# A minibinder for a putative pterin-4-alpha-carbinolamine dehydratase

The target was a putative pterin-4-alpha-carbinolamine dehydratase from Microlunatus, or possibly one domain of it.

Target sequence: MPRLLTSEDVAVQLRDLPGWAYADDRLVREVQLATFAAALDLVVAVGGEAEEMNHHPDVDLRYDRVRFALWTHVAGGVTQYDVELAHRISALLP

Starting 64-residue minibinder: MNEDDEEGGFRVRLDFPEGTFDEKELTEEFKEFIKKYPKGRRLFKRLYKQFLELMEEYRKRRKQ

Structure prediction before any mutation:
């Protein structure tokens, strides 16, 4: 049973997640890669982490930019699963 | 049970603003993608289908 984090809880977690922001009950981040191929490589790597966690991001791929939006649908917002996924995505960024 | 095609993968959406890409170059990139990630066939199909839909949409806008 995932616990919905409050805005205050999320703010505490964001201190260790540079580049991520809290907006519209989502953890969001956009990264720009050097090429479309590099952006695809990142999407594939994130897909592997998501499958491992059985917890999946929303991903918008805009040529050389990738935007991640993380939330837990059944909770209606951000949970610790989203925070963990954000950390894993951050570890994959150049 | 032979339905392992349920949406268990992550959700990826292409959002290529018109004028930000070269259609021929992107087609070649998708060809290289499938060579590089043979296990990524499901992701490839989803992305390539979206790419084709975007190209059709942009052609319709150019015809006014």
């Amino acid at each position: 049973m995932p616990r919905l984090l409050t805005s205050e809880d999320v703010a505490v977690q964001l201190r260790d997640l540079p580049g991520w922001a809290y907006a519209d009950d989502r953890l969001v981040r956009e990264v720009q890669l050097a090429t479309f191929a590099a952006a695809l490589d990142l999407v594939v790597a994130v897909g592997g982490e998501a499958e491992e966690m059985n917890h999946h991001p929303d991903v918008d791929l805009r040529y050389d930019r990738v935007r991640f939006a993380l939330w837990t649908h059944v909770a209606g917002g951000v949970t610790q699963y989203d925070v963990e996924l954000a950390h894993r995505i951050s570890a994959l960024l150049p | 049970m032979n339905e392992d095609d349920e949406e268990g993968g992550f959700r990826v959406r292409l959002d290529f603003p018109e004028g930000t890409f070269d259609e021929k170059e992107l087609t070649e990139e998708f060809k290289e993608f499938i060579k590089k990630y043979p296990k990524g066939r499901r992701l490839f199909k989803r992305l390539y289908k979206q790419f084709l839909e975007l190209m059709e949409e942009y052609r319709k806008r150019r015809k006014q």

The site on the target comprised a helical stretch from F36 to E51, a strand from D58 to R62, and nearby residues including H56, P57 and Y63. All structures and outcomes came from comparing computed models, and none was measured.

Each step edited the best design so far, called the parent. The starting design could not be placed reliably on the target, so its contacts were unknown.

## Step 1: P17E

Glutamate replaced a rigid proline in a binder loop. Our calculations indicated that P17E was roughly neutral toward complex formation. The binder's placement stayed uncertain, and the parent was retained.

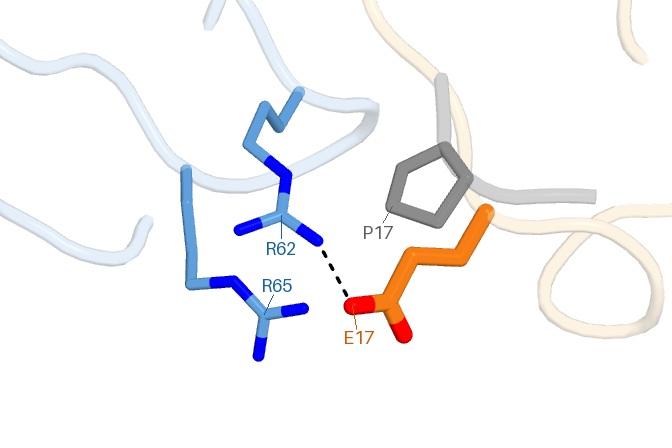
P17E is shown near target R62 and R65, with the old side chain gray, the new one orange and target residues blue. Each close-up shows one of several predicted models, with close polar atoms joined by dashes; the text counts only contacts that most of the models share.

## Step 2: R13N

Binder strand residue R13 became a shorter, uncharged asparagine. The edit seemed to leave predicted affinity intact. No dependable binding mode emerged, and it was set aside.

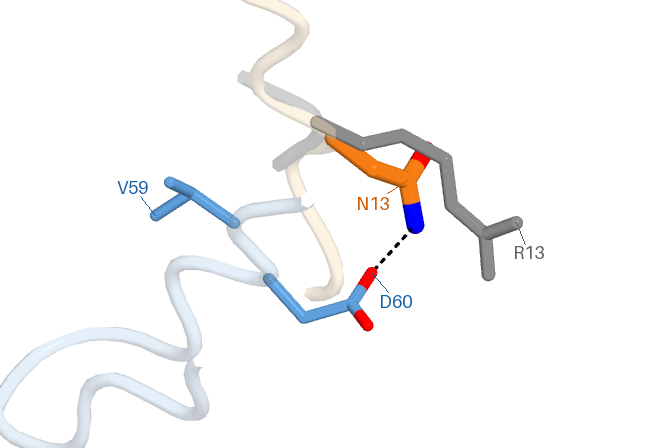
R13N is shown with target V59 and D60.

## Step 3: R13K

Lysine at the same position preserved the positive charge. Taken alone, R13K was predicted to bind about as tightly as the parent. Its contacts were also unresolved, and arginine stayed.

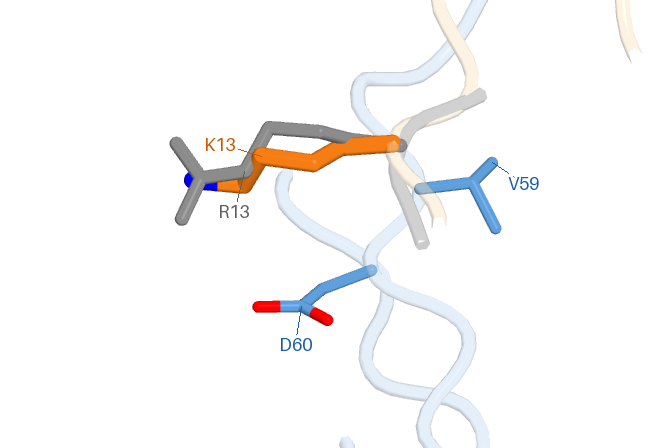
R13K is shown with target V59 and D60.

## Step 4: G9Q

A flexible glycine in a binder loop became polar glutamine. The calculations suggested little effect on complex formation. The binder still lacked a defined position, and G9Q was dropped.

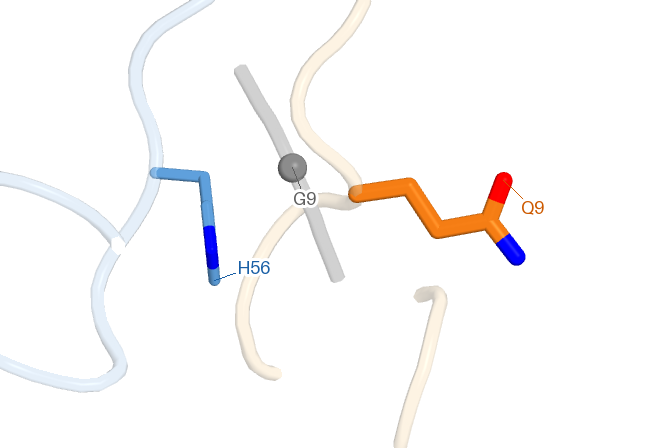
G9Q appears near target H56, with the parent overlaid on the variant's pose.

## Step 5: V12R

A long, charged arginine replaced valine in the binder's strand. V12R appeared to diminish predicted affinity and was rejected. No reliable contacts explained this, although valine generally suits strands well.

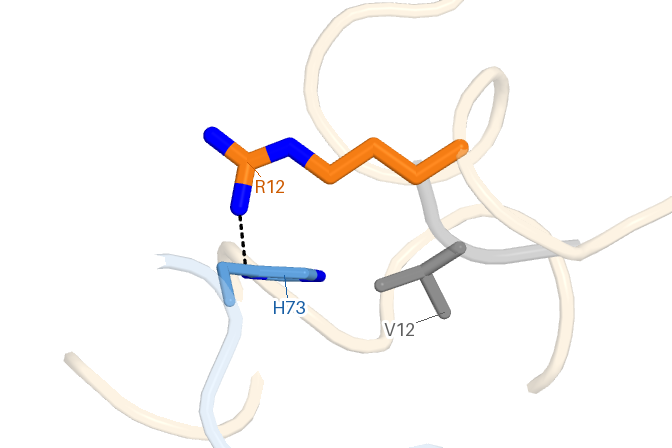
V12R appears near target H73, with the parent overlaid on the variant's pose.

## Step 6: D15W

Farther along that strand, aspartate became bulky tryptophan. On its own, D15W was expected to bind about as well as the parent. The added aromatic surface did not settle the binder's placement and was not kept.

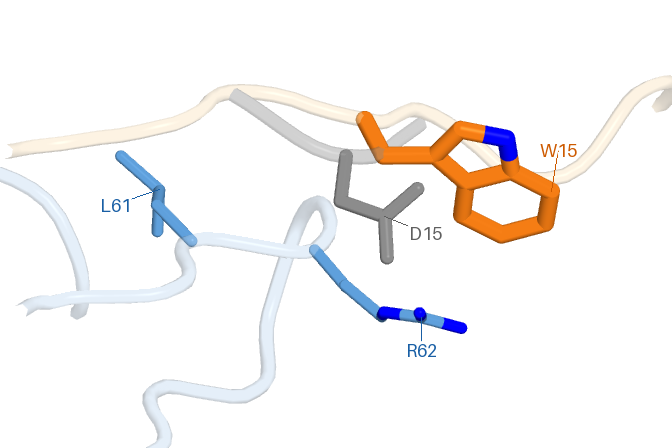
D15W is shown with target L61 and R62.

## Step 7: F10H/L14A

These edits made binder loop residue F10 more polar and shortened strand residue L14. Our calculations indicated that the pair disfavored complex formation, so the parent stood. Lost hydrophobic surface was a possible cause, but no dependable contacts supported that inference.

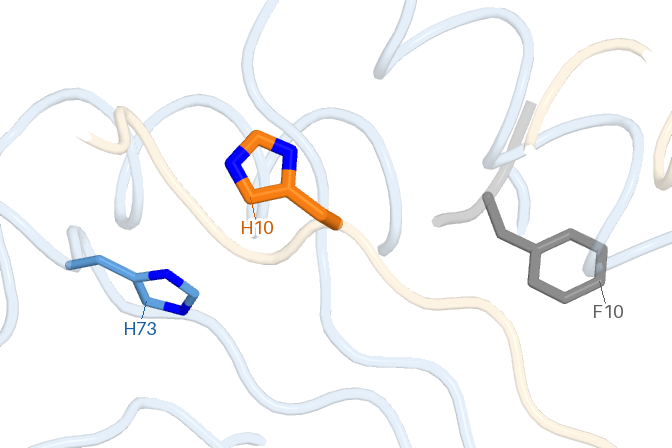
F10H appears near target H73, with the parent overlaid on the variant's pose.

## Step 8: E29I

Isoleucine replaced a glutamate in the binder's first helix. E29I seemed to enhance predicted affinity, and the variant became the parent.

The binder now took a well-defined position, with its I29 against target F36. A nonpolar side chain probably suited this aromatic surface better than a carboxylate, which is costly to remove from water.

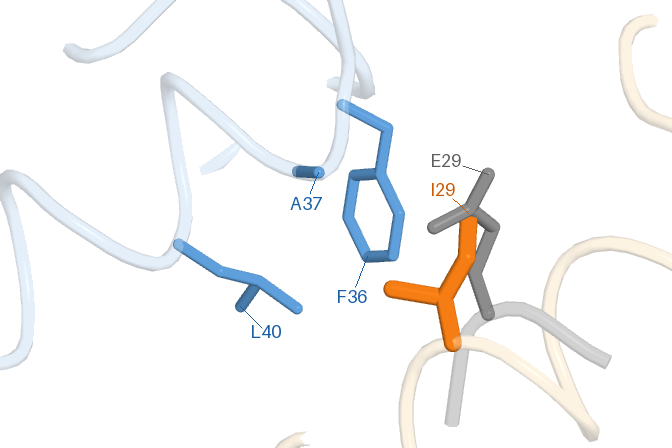
E29I is shown with target F36, A37 and L40.

## Step 9: R13P/F33Y

Binder R13 had formed backbone hydrogen bonds with target V59 and L61, while F33, in the binder's first helix, lay against target A37, L40 and D41. The R13P/F33Y variant was predicted to bind less tightly than the parent and was discarded.

Its placement became uncertain. Proline lacks the amide hydrogen used in strand pairing, and tyrosine's hydroxyl may have fitted poorly against the target helix. Either edit could have been responsible.

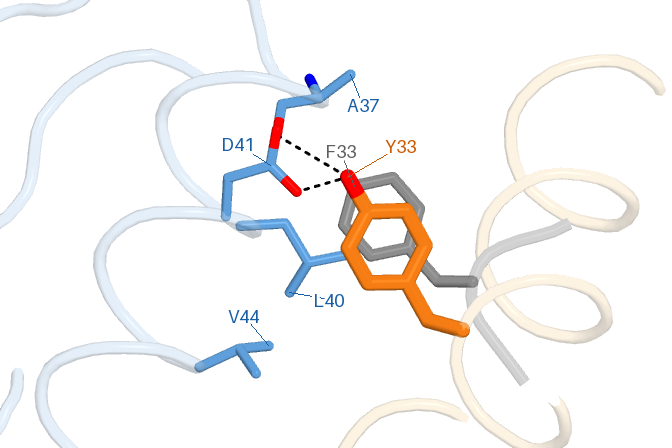
F33Y is shown with target A37, L40, D41 and V44.

## Step 10: E7K/F16Y

Both edits fell in binder loops. E7 had no consistent partner, whereas F16 touched target F36, L61, R62 and Y63. In the calculations, the pair disfavored complex formation, and it was dropped.

No reliable binding mode remained. A hydroxyl may have disturbed the aromatic cluster, although the charge reversal could also have contributed.

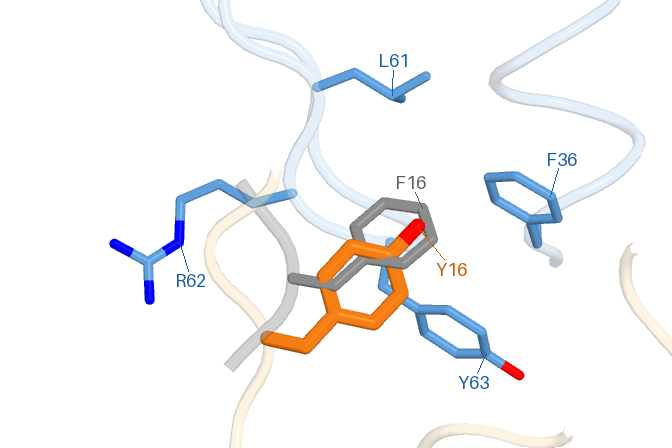
F16Y appears with target F36, L61, R62 and Y63, with the variant overlaid on the parent's pose.

## Step 11: L47F

L47, in the binder's second helix, had made no lasting contact with the target. Phenylalanine there seemed to lower predicted affinity, so leucine stayed. The complex became poorly defined. Target contacts did not explain this, but the larger ring may have upset the binder's own packing.

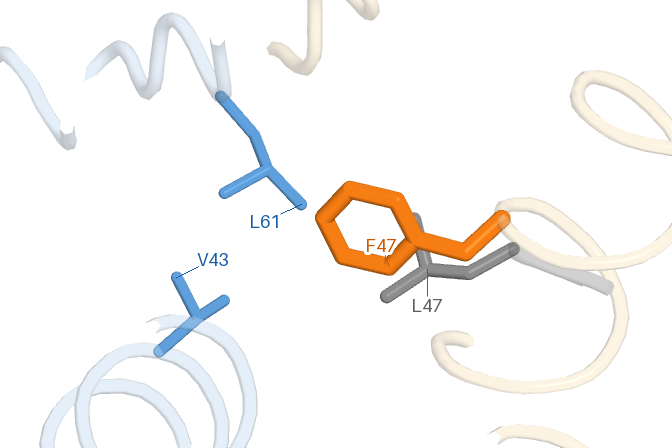
L47F is shown with target V43 and L61.

## Step 12: F10M

Binder F10 had rested against target V43, G47, H56, P57 and V59. Taken alone, F10M was predicted to bind more tightly than the parent, and it was carried forward.

Methionine kept those partners and also reached target V46, perhaps because a flexible chain fitted between helix and strand better than a flat ring. Binder R11 gained a salt bridge to target D58, while binder V12 lost contact with target V43.

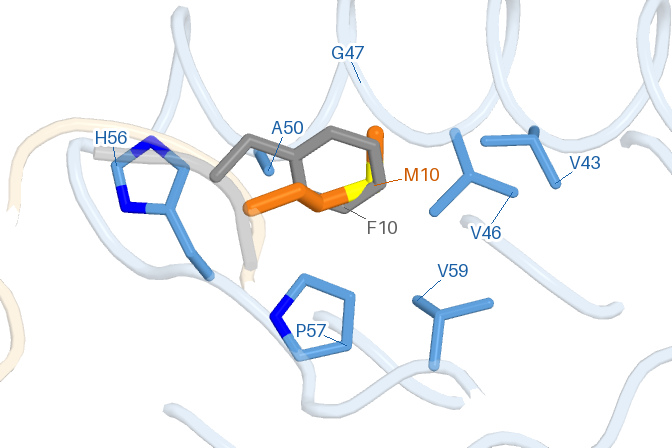
F10M is shown with target V43, V46, G47, A50, H56, P57 and V59.

## Step 13: D5E

This edit lengthened an acidic binder loop residue that had only grazed target N54. Our calculations indicated that it was about neutral toward complex formation, and it was not adopted. Glutamate found no regular partner, consistent with a peripheral position.

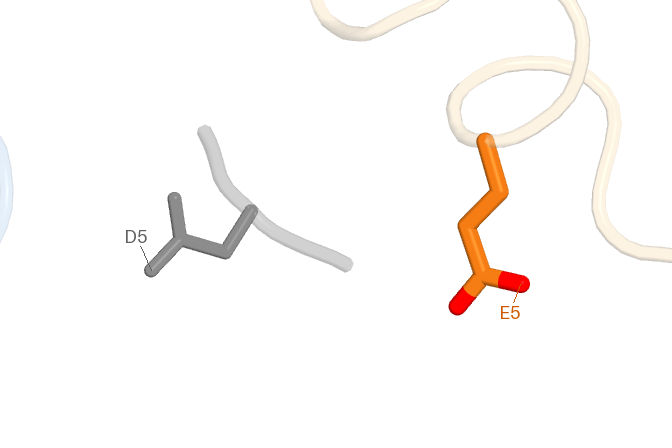
D5E is shown with the parent overlaid on the variant's pose and no target residue near enough to draw.

## Step 14: M10N/L14F

Binder M10 had sat among target V43, V46, G47, H56, P57 and V59, and binder L14 had touched target L61. M10N/L14F appeared to diminish predicted affinity sharply and was rejected.

The binder could no longer be placed with confidence. Short, polar asparagine probably suited the largely nonpolar pocket poorly, though extra bulk at position 14 may have shared the blame.

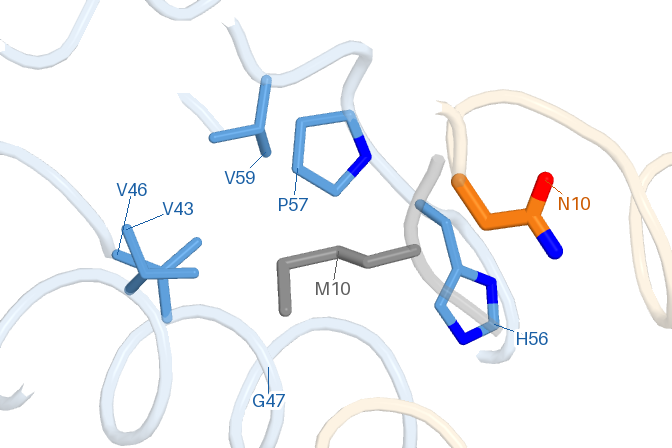
M10N is shown with target V43, V46, G47, H56, P57 and V59.

## Step 15: L26I

L26, in the binder's first helix, had contacted target F36 and Y63. With this edit alone, the variant was expected to bind far more tightly, and it became the parent.

Isoleucine kept the same partners, but contacts changed elsewhere. The backbone of binder G8 gained a hydrogen bond to target H56, and binder F30 and F33 reached target L40 and V44, respectively. Binder L14 and D15 stopped packing against target L61 and R62. Moving the side chain's branch point may have reseated the helix and improved the wider fit.

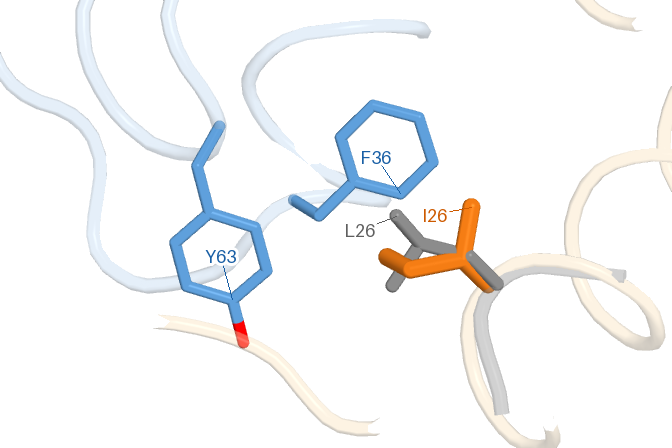
L26I is shown with target F36 and Y63.

## Step 16: V12Y

Tyrosine replaced the binder strand valine that lay against target V59. The calculations indicated that V12Y disfavored complex formation, so valine was retained.

Tyrosine touched both target V43 and V59. However, binder M10 lost target V46 and V59, and binder R11 lost its backbone hydrogen bond to target P57. The ring probably made room for itself by displacing its neighbors.

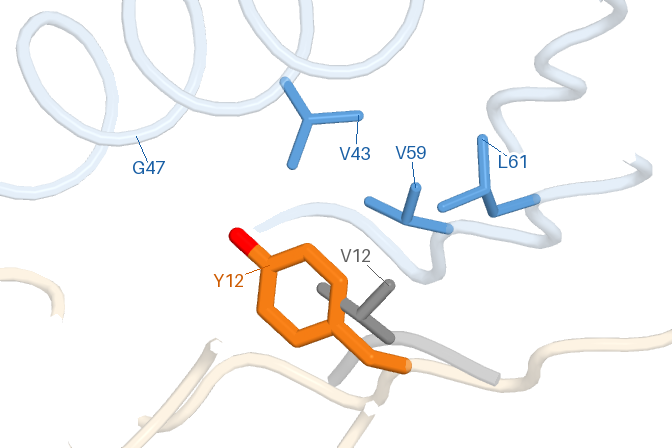
V12Y is shown with target V43, G47, V59 and L61.

## Step 17: G40R/F44L

Binder loop residue G40 had lacked a steady partner, while F44, in the binder's second helix, touched target L40 and V44. Together, the edits seemed to enhance predicted affinity, and both were kept.

Arginine lay against target V44, and leucine preserved the ring's partners. Binder V12 regained target V43, although binder F33 lost target V44 and binder K36 lost a salt bridge to target D41. Arginine's aliphatic stem and the smaller leucine may have improved the fit, but their contributions were not separated.

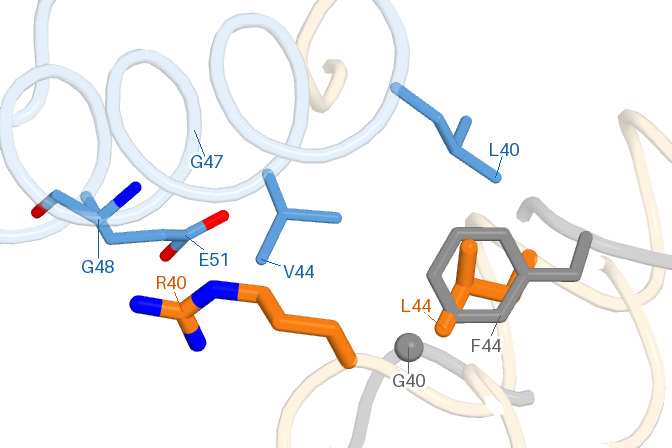
G40R and F44L are shown with target L40, V44, G47, G48 and E51.

## The resulting design

The best design carried F10M/L26I/E29I/G40R/F44L. It had a confidently modelled interface and was predicted to bind far better than the start.

Final sequence: MNEDDEEGGMRVRLDFPEGTFDEKEITEIFKEFIKKYPKRRRLLKRLYKQFLELMEEYRKRRKQ

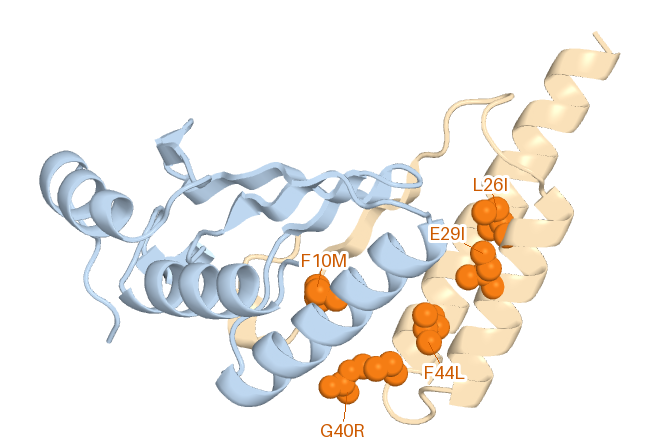
The final complex shows the target in pale blue, the binder in pale orange and the side chains that differ from the start as orange spheres.

## What the target wants from a binder

The predictions favored a binder strand paired with the target's strand, through backbone hydrogen bonds from binder R11, R13 and D15 to target P57, V59 and L61. They preferred flexible, nonpolar methionine at binder position 10, with compact valine at 12.

They also favored hydrophobic cover for target F36 and Y63, supplied by binder F16, F21 and F30 and by isoleucines at 26 and 29. Binder F33, Y37, R40 and L44 extended that cover along the target helix, with Y37 hydrogen bonding to target D41.

The models argued against large residues at binder position 12, glutamate at 29 and phenylalanine at 47. Polar residues at 10, proline at 13, replacements for L14 and tyrosine at 16 or 33 were also suspect, though each appeared only in paired edits.